Student: The target is a DUF3168 domain-containing protein from Alphaproteobacteria: MTDTAFPLQEAAFAAIASDPTVQSLLGNPVRFYDVAPESPTFPFAVFGDWKTSAYAGLPGAFEHDIRIRIFSRYGGRKETRQIMSALHDVLHDAPLSAPGHRLVSMRFVFSDVFLRADRGSWDGIMRFRAVDEVLAE
The starting binder is: GPTYAELMEIFDKFMDENPEIEDPEEIFEAFVEFLKENGLIESEKEKVKSSNAELTWEEVKDDFIDYFKIYKPEKKNQ

The predicted pose of the binder on its target:
């Protein structure tokens, strides 16, 4: 079974990592991870669960449910919301180029922010939905 | 009923108060039962509101289980 998620995930990361606004917020090199380091520098972000399924009625097309989580220790929602806005602008309707795949759509679904008071952080969640096609050899 | 953000804040505390529950499905089931027992929700039939969407409880479960795995990862290579 060909891994249908990895090329798109790499393309999404490349777009995020090269964006100047994201770099101003998450650093350069960017603090955006697949798996967070043991003692991360704040603020940082990660991909959460990435779920891929067949797109109904279209052979070779796949739907991706993409999660991003943001972590900030700024004393309020501002930094988390700024990071979320930058990530939205990078990914929503982005013309991502993934080898062997054609991106049909990339759409923001929702976001929210919540406080982890006992850990002193404001966490964000973002969800995107993408559809792509695996190109014939 | 509580919003998505309010539920996540309650869930974060609930995880800390129930450290013995290591199974993601089990912790979420216990959380929903806790919410019902405390009158915070009546059922899982109504959608949960966020700042810019409404989510089914199936979607909430998926997000909350993802959150749980980030902070209390299942044992690996143990």
């Amino acid at each position: 079974m060909t891994d249908t998620a990895f090329p798109l995930q790499e393309a999404a990361f490349a777009a995020i990592a090269s964006d100047p606004t994201v770099q101003s917020l998450l650093g350069n090199p960017v603090r955006f991870y697949d798996v967070a380091p043991e003692s991360p520098t704040f603020p940082f972000a990660v991909f959460g669960d990435w779920k891929t399924s067949a797109y109904a009625g279209l052979p070779g097309a796949f739907e991706h449910d993409i999660r991003i989580r943001i972590f900030s220790r700024y004393g309020g929602r501002k930094e988390t919301r700024q990071i979320m806005s930058a990530l939205h602008d990078v990914l929503h309707d982005a013309p991502l180029s993934a080898p062997g795949h054609r991106l049909v759509s990339m759409r923001f679904v929702f976001s929210d922010v919540f406080l982890r008071a006992d850990r002193g952080s404001w966490d964000g969640i973002m969800r995107f939905r993408a559809v792509d096609e695996v190109l014939a050899e | 009923g509580p919003t998505y953000a309010e539920l996540m804040e309650i869930f974060d505390k609930f995880m800390d108060e129930n450290p013995e529950i290591e199974d993601p499905e089990e912790i979420f089931e216990a959380f929903v039962e806790f919410l019902k027992e405390n009158g915070l929700i009546e059922s899982e039939k109504e959608k949960v509101k966020s700042s810019n969407a409404e989510l089914t409880w199936e979607e909430v479960k998926d997000d909350f289980i993802d959150y749980f795995k980030i902070y209390k990862p299942e044992k690996k290579n143990q």

Tutor: All structures and binding outcomes here come from computer prediction rather than measurement.

Student: What does the binder replacement Asp12→Leu do in helix 1?

Tutor: Computed binding goes up sharply. Asp12 forms a salt bridge with target Arg116 but sits near negative Asp118. Leucine still touches Arg116 and adds target Phe114, so nonpolar contact and relief from repulsion probably outweigh the lost bridge. This becomes the running best.

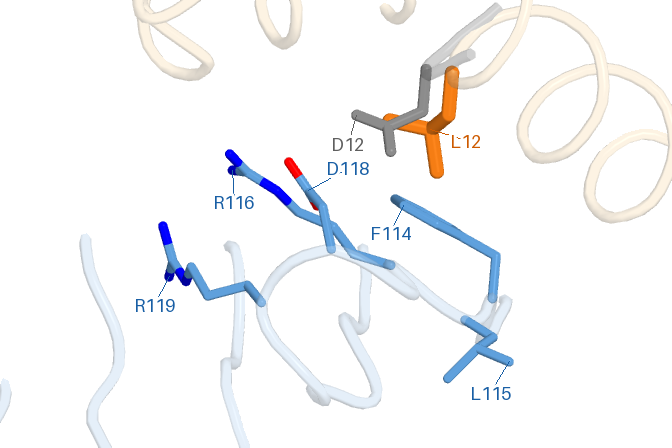
Asp12→Leu near target Phe114, Arg116 and Asp118, with the old side chain gray, the new orange and target residues blue. The close-ups each come from a single predicted structure, whose polar contacts are dashed; the description keeps to bonds found in a majority of the models.

Student: And Glu9→Met with Leu12→Asp, in the same helix?

Tutor: The pair is predicted to diminish binding greatly. Met9 touches target Phe114 and Leu115 but lacks glutamate's hydrogen bond to the Leu115 backbone. Asp12 regains its salt bridge while losing Phe114. Either could hurt, and neither is kept.

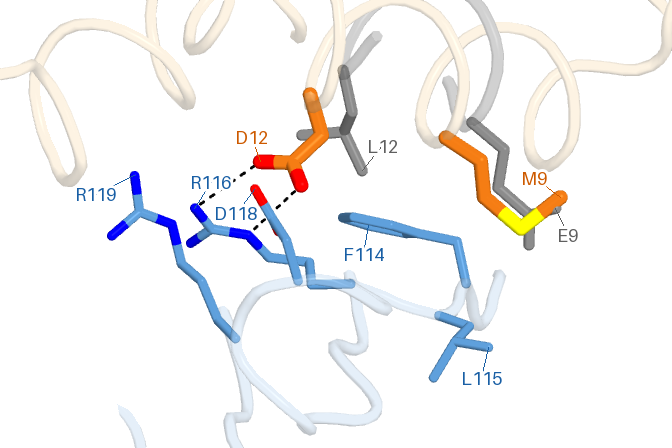
Glu9→Met and Leu12→Asp beside target Phe114, Leu115 and Arg116.

Student: What about Leu55→Tyr in the binder's loop?

Tutor: It is computed to be strongly unfavorable. Leucine rests against target Phe110, whereas the tyrosine variant cannot be placed reliably. Perhaps the larger ring does not fit, so Leu55 stays.

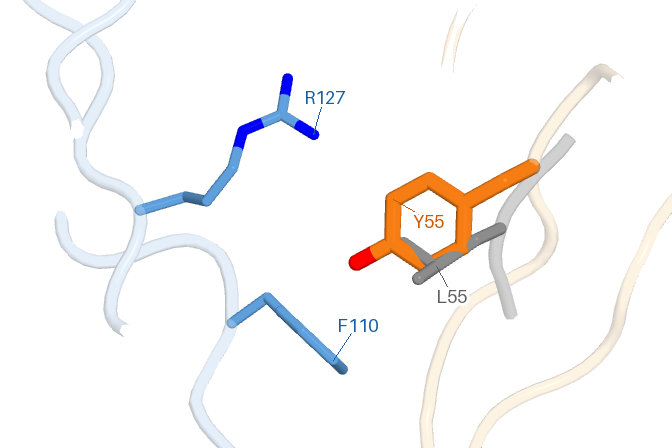
Leu55→Tyr near target Phe110 and Arg127.

Student: How does Tyr4→Met fare in helix 1?

Tutor: Computed binding goes down. Both side chains touch target Phe110, Asp112 and Ile125, so those contacts do not explain it, although hydrogen bonding to target Ser111 shifts from binder Asn52 to Ser51. Tyr4 stays.

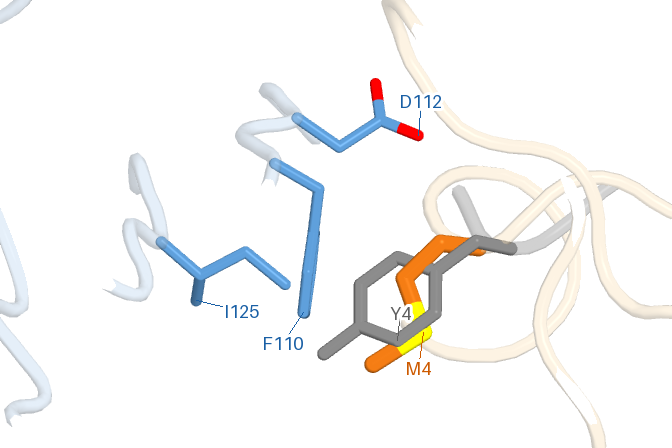
Tyr4→Met beside target Phe110, Asp112 and Ile125.

Student: Suppose Tyr4→Arg comes with Asp66→Lys and Tyr67→Ile in helix 3?

Tutor: Computed binding drops steeply, and the binder's placement becomes uncertain. The set removes Asp66's salt bridge to target Arg69, Tyr67's hydrogen bond to target Asp123, and Tyr4's ring. Lysine near arginines could be repelled, but the effects are inseparable. None is kept.

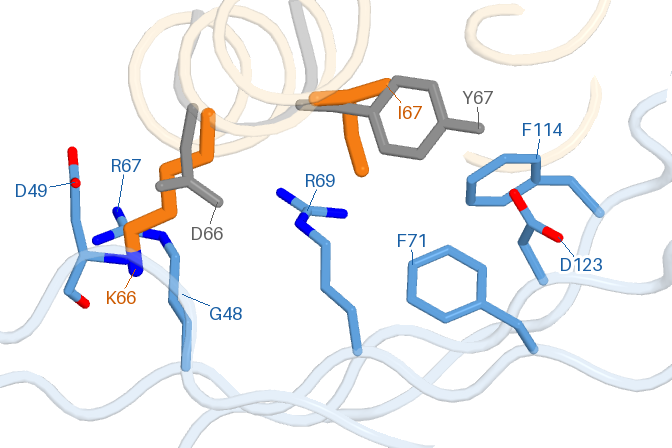
Asp66→Lys and Tyr67→Ile, laid onto the earlier design's pose, near target Asp49, Arg69 and Phe114.

Student: And Tyr4→Asn, Tyr67→Arg and Lys69→Ala?

Tutor: These are computed to be very unfavorable and are discarded. With no dependable placement, only the losses are clear: both tyrosine rings, and the salt bridge from Lys69 in helix 3 to target Asp49.

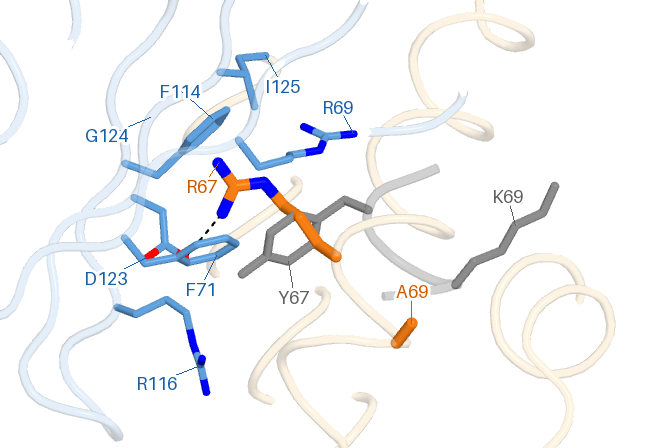
Tyr67→Arg and Lys69→Ala, with target Arg69, Phe114 and Asp123.

Student: What happens with Leu12→Ile, Asp66→Glu and, in helix 3, Pro73→Lys?

Tutor: Together they are predicted to boost binding, giving a new running best. Ile12 retains target Phe114 but loses Arg116. The longer Glu66 keeps the salt bridge to target Arg69 and the hydrogen bond to Asp49's backbone, and lies against Gly48. Neither residue at 73 makes steady contact. No single replacement can be credited.

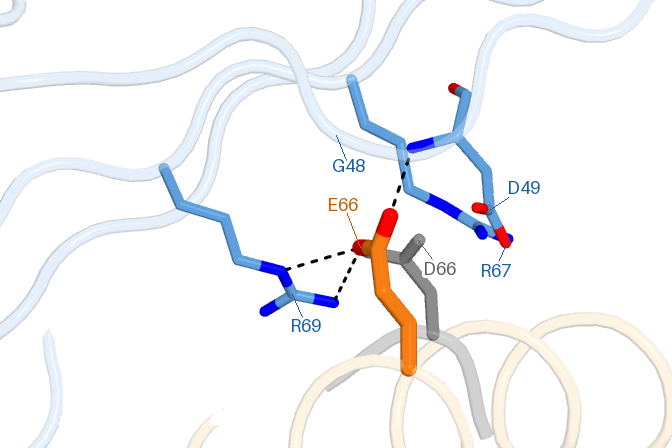
Asp66→Glu among target Gly48, Asp49, Arg67 and Arg69.

Student: How about Ile65→Glu and Ile70→Phe in helix 3?

Tutor: Computed binding goes up, and both join the running best. Ile70 touches target Phe71, while phenylalanine also covers Val46 and Arg69. Position 65 has no steady contact either way. The broader ring plausibly helps, though it is not tested alone.

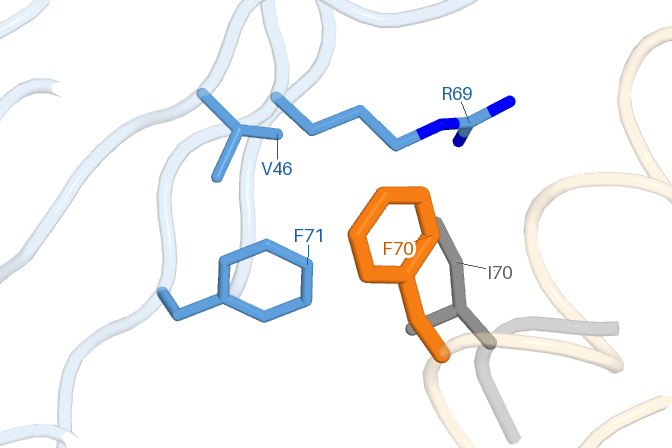
Ile70→Phe beside target Val46, Arg69 and Phe71.

Student: What of Ala5→Gly in helix 1 with Glu59→Asp in helix 3?

Tutor: The pair is computed to be unfavorable and is dropped. Ala5 only grazes target residues 112 to 114, Gly5 gains a backbone hydrogen bond to Asp112, and Asp59 preserves the salt bridge to target Arg127. These contacts offer little explanation, though glycine may loosen the helix.

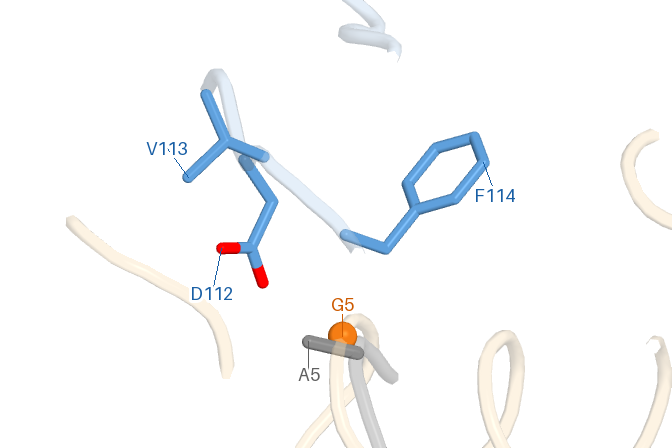
Ala5→Gly near target Asp112, Val113 and Phe114.

Student: And Ala5→Asp with Lys73→Arg?

Tutor: Computed binding goes down a long way, so both are rejected. Asp5 brings negative charge near target Asp112, probably causing repulsion. In the running best, Lys73 now hydrogen bonds to target Ala36's backbone and touches Glu38, but arginine does neither.

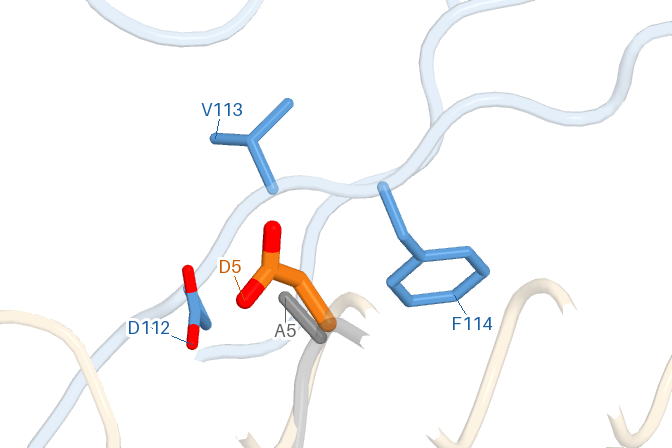
Ala5→Asp near target Asp112, Val113 and Phe114.

Student: What does Lys73→Ala do by itself?

Tutor: Computed binding is essentially unchanged, and the running best stands. Alanine also loses target Ala36 and Glu38, so those contacts seem dispensable. That points toward Asp5 in the previous trial, without proving it.

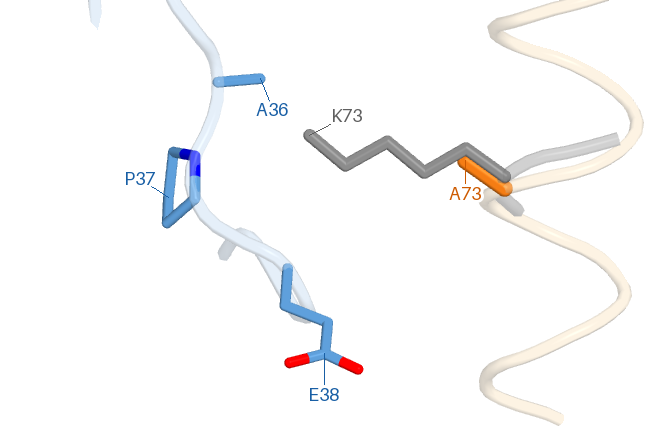
Lys73→Ala beside target Ala36, Pro37 and Glu38.

Student: What about Glu9→Lys, Asn52→Trp in the loop and Glu74→Thr in helix 3?

Tutor: The set is predicted to diminish binding severely and is not kept. Trp52 extends from target Phe110 to Phe108 and Ser111. However, Lys9 loses Phe114 and Leu115, and Thr74 swaps salt bridges with target Arg116 and Arg119 for uncharged contacts. Those losses may outweigh the added surface.

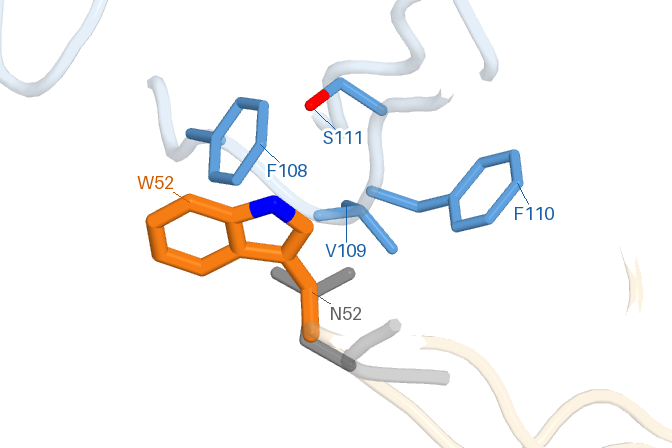
Asn52→Trp beside target Phe108, Phe110 and Ser111.

Student: And Asn52→Arg, Tyr67→Trp and, in helix 3, Lys75→Tyr?

Tutor: Computed binding falls far below the running best. Arg52 adds target Phe108. Trp67 adds Ile125 but forfeits tyrosine's hydrogen bonds to target Arg116 and Asp123. Tyr75 trades a salt bridge with target Asp118 for contact with Phe44. The lost polar pairings may matter, and none of these carries forward.

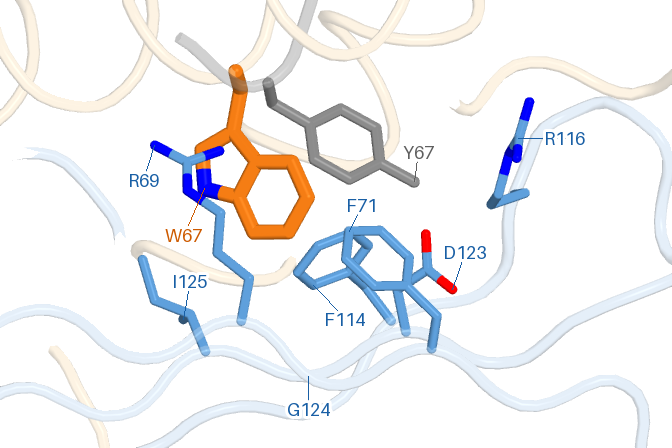
Tyr67→Trp among target Phe114, Arg116, Asp123 and Ile125.

Student: How does Glu66→Trp fare?

Tutor: It is computed to be highly unfavorable. Tryptophan still lies over target Gly48 and Asp49, but cannot form the salt bridges Glu66 makes with Arg67 and Arg69. Negative charge appears valuable here despite nearby Asp49, and Glu66 stays.

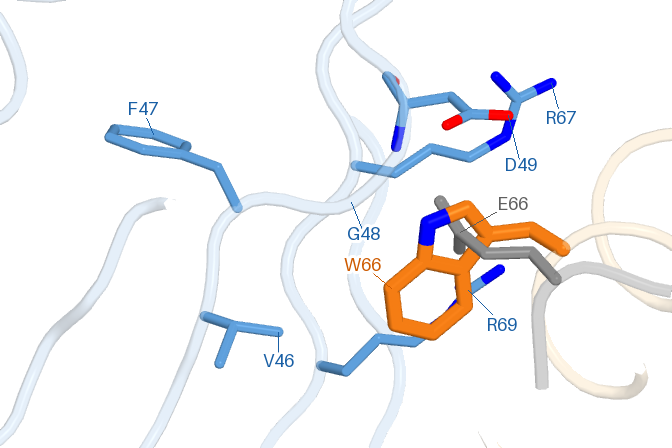
Glu66→Trp among target Gly48, Asp49, Arg67 and Arg69.

Student: What about Met8→Tyr and Ile12→Val in helix 1, with Tyr71→Leu in helix 3?

Tutor: Computed binding goes down substantially, so none is adopted. Tyr8 keeps target Phe114 and adds a hydrogen bond to Arg69, while Leu71, like tyrosine, touches target Arg116. The shorter Val12 no longer reaches Phe114, a possible but unisolated cause.

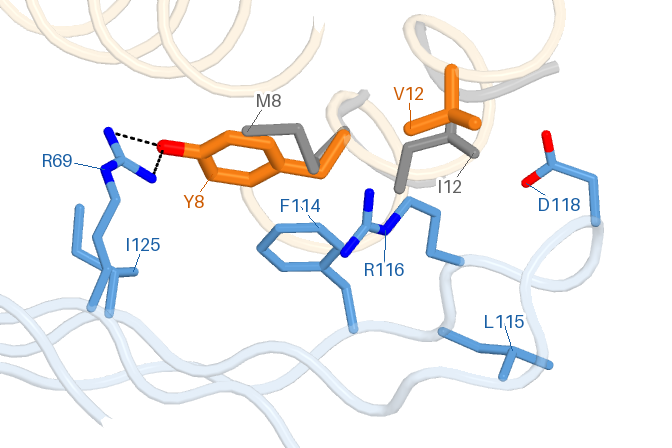
Met8→Tyr and Ile12→Val near target Arg69, Phe114 and Arg116.

Student: And Leu55→Ile with Glu66→Tyr?

Tutor: A large fall in computed binding rules this pair out. Ile55 maintains contact with target Phe110. Tyr66 loses the arginine salt bridges and the hydrogen bond to target Asp49's backbone, consistent with this position preferring an acid.

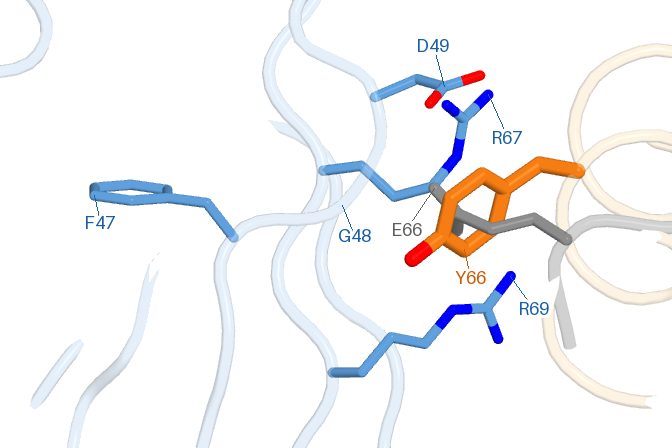
Glu66→Tyr among target Gly48, Asp49, Arg67 and Arg69.

Student: What does Glu9→Met do alone?

Tutor: It is predicted to diminish binding greatly. Methionine touches target Leu115 but loses Phe114 and the hydrogen bond to Leu115's backbone. That bond is missing in every variant here with methionine or lysine, suggesting it anchors helix 1. Glu9 stays.

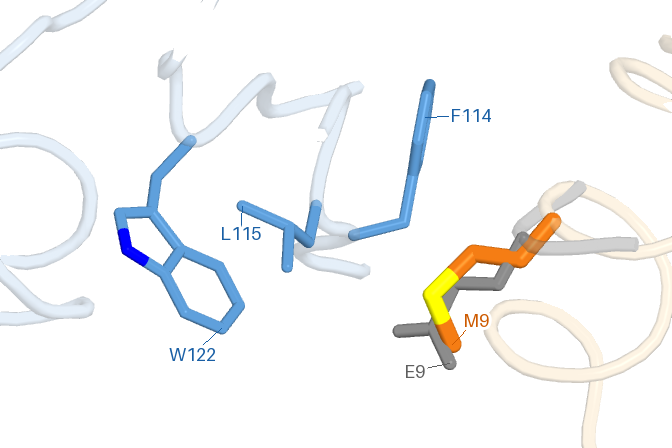
Glu9→Met beside target Phe114, Leu115 and Trp122.

Student: Which design is best overall?

Tutor: The one carrying Asp12→Ile, Ile65→Glu, Asp66→Glu, Ile70→Phe and Pro73→Lys. Its predicted binding is far better than the starting binder's, and its interface is confidently modelled.
Its sequence is: GPTYAELMEIFIKFMDENPEIEDPEEIFEAFVEFLKENGLIESEKEKVKSSNAELTWEEVKDDFEEYFKFYKKEKKNQ

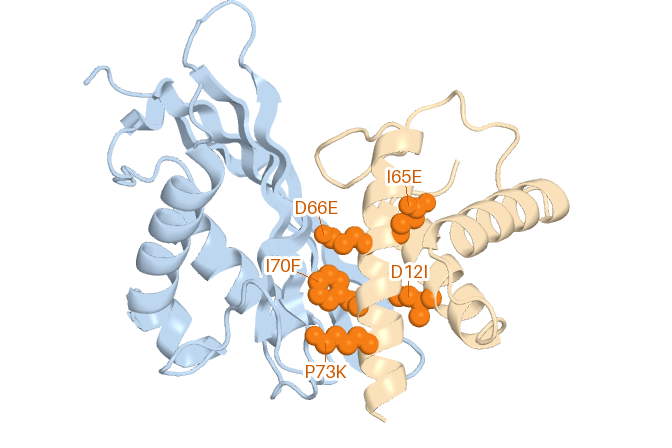
The final complex, with the target pale blue, the binder pale orange and side chains differing from the start as orange spheres.

Student: So what does this target want from a binder?

Tutor: The predictions favor nonpolar cover for its exposed strands: leucine or isoleucine at binder position 12 against target Phe114, Tyr4 nearby, and Leu55 against target Phe110. They also favor precise polar partners, with Glu9 bonding to the target's Leu115 backbone and an acid at 66 facing target Arg67 and Arg69. Phe70 over target Val46 and Phe71, and Tyr67 bonding to target Arg116 and Asp123, look useful, though that evidence comes from combined replacements. Position 73 tolerates alanine.

They disfavor aspartate at 12 and probably at 5, both near target acids, as well as tyrosine at 55 and trading the polar contacts at 9 or 66 for hydrophobic bulk.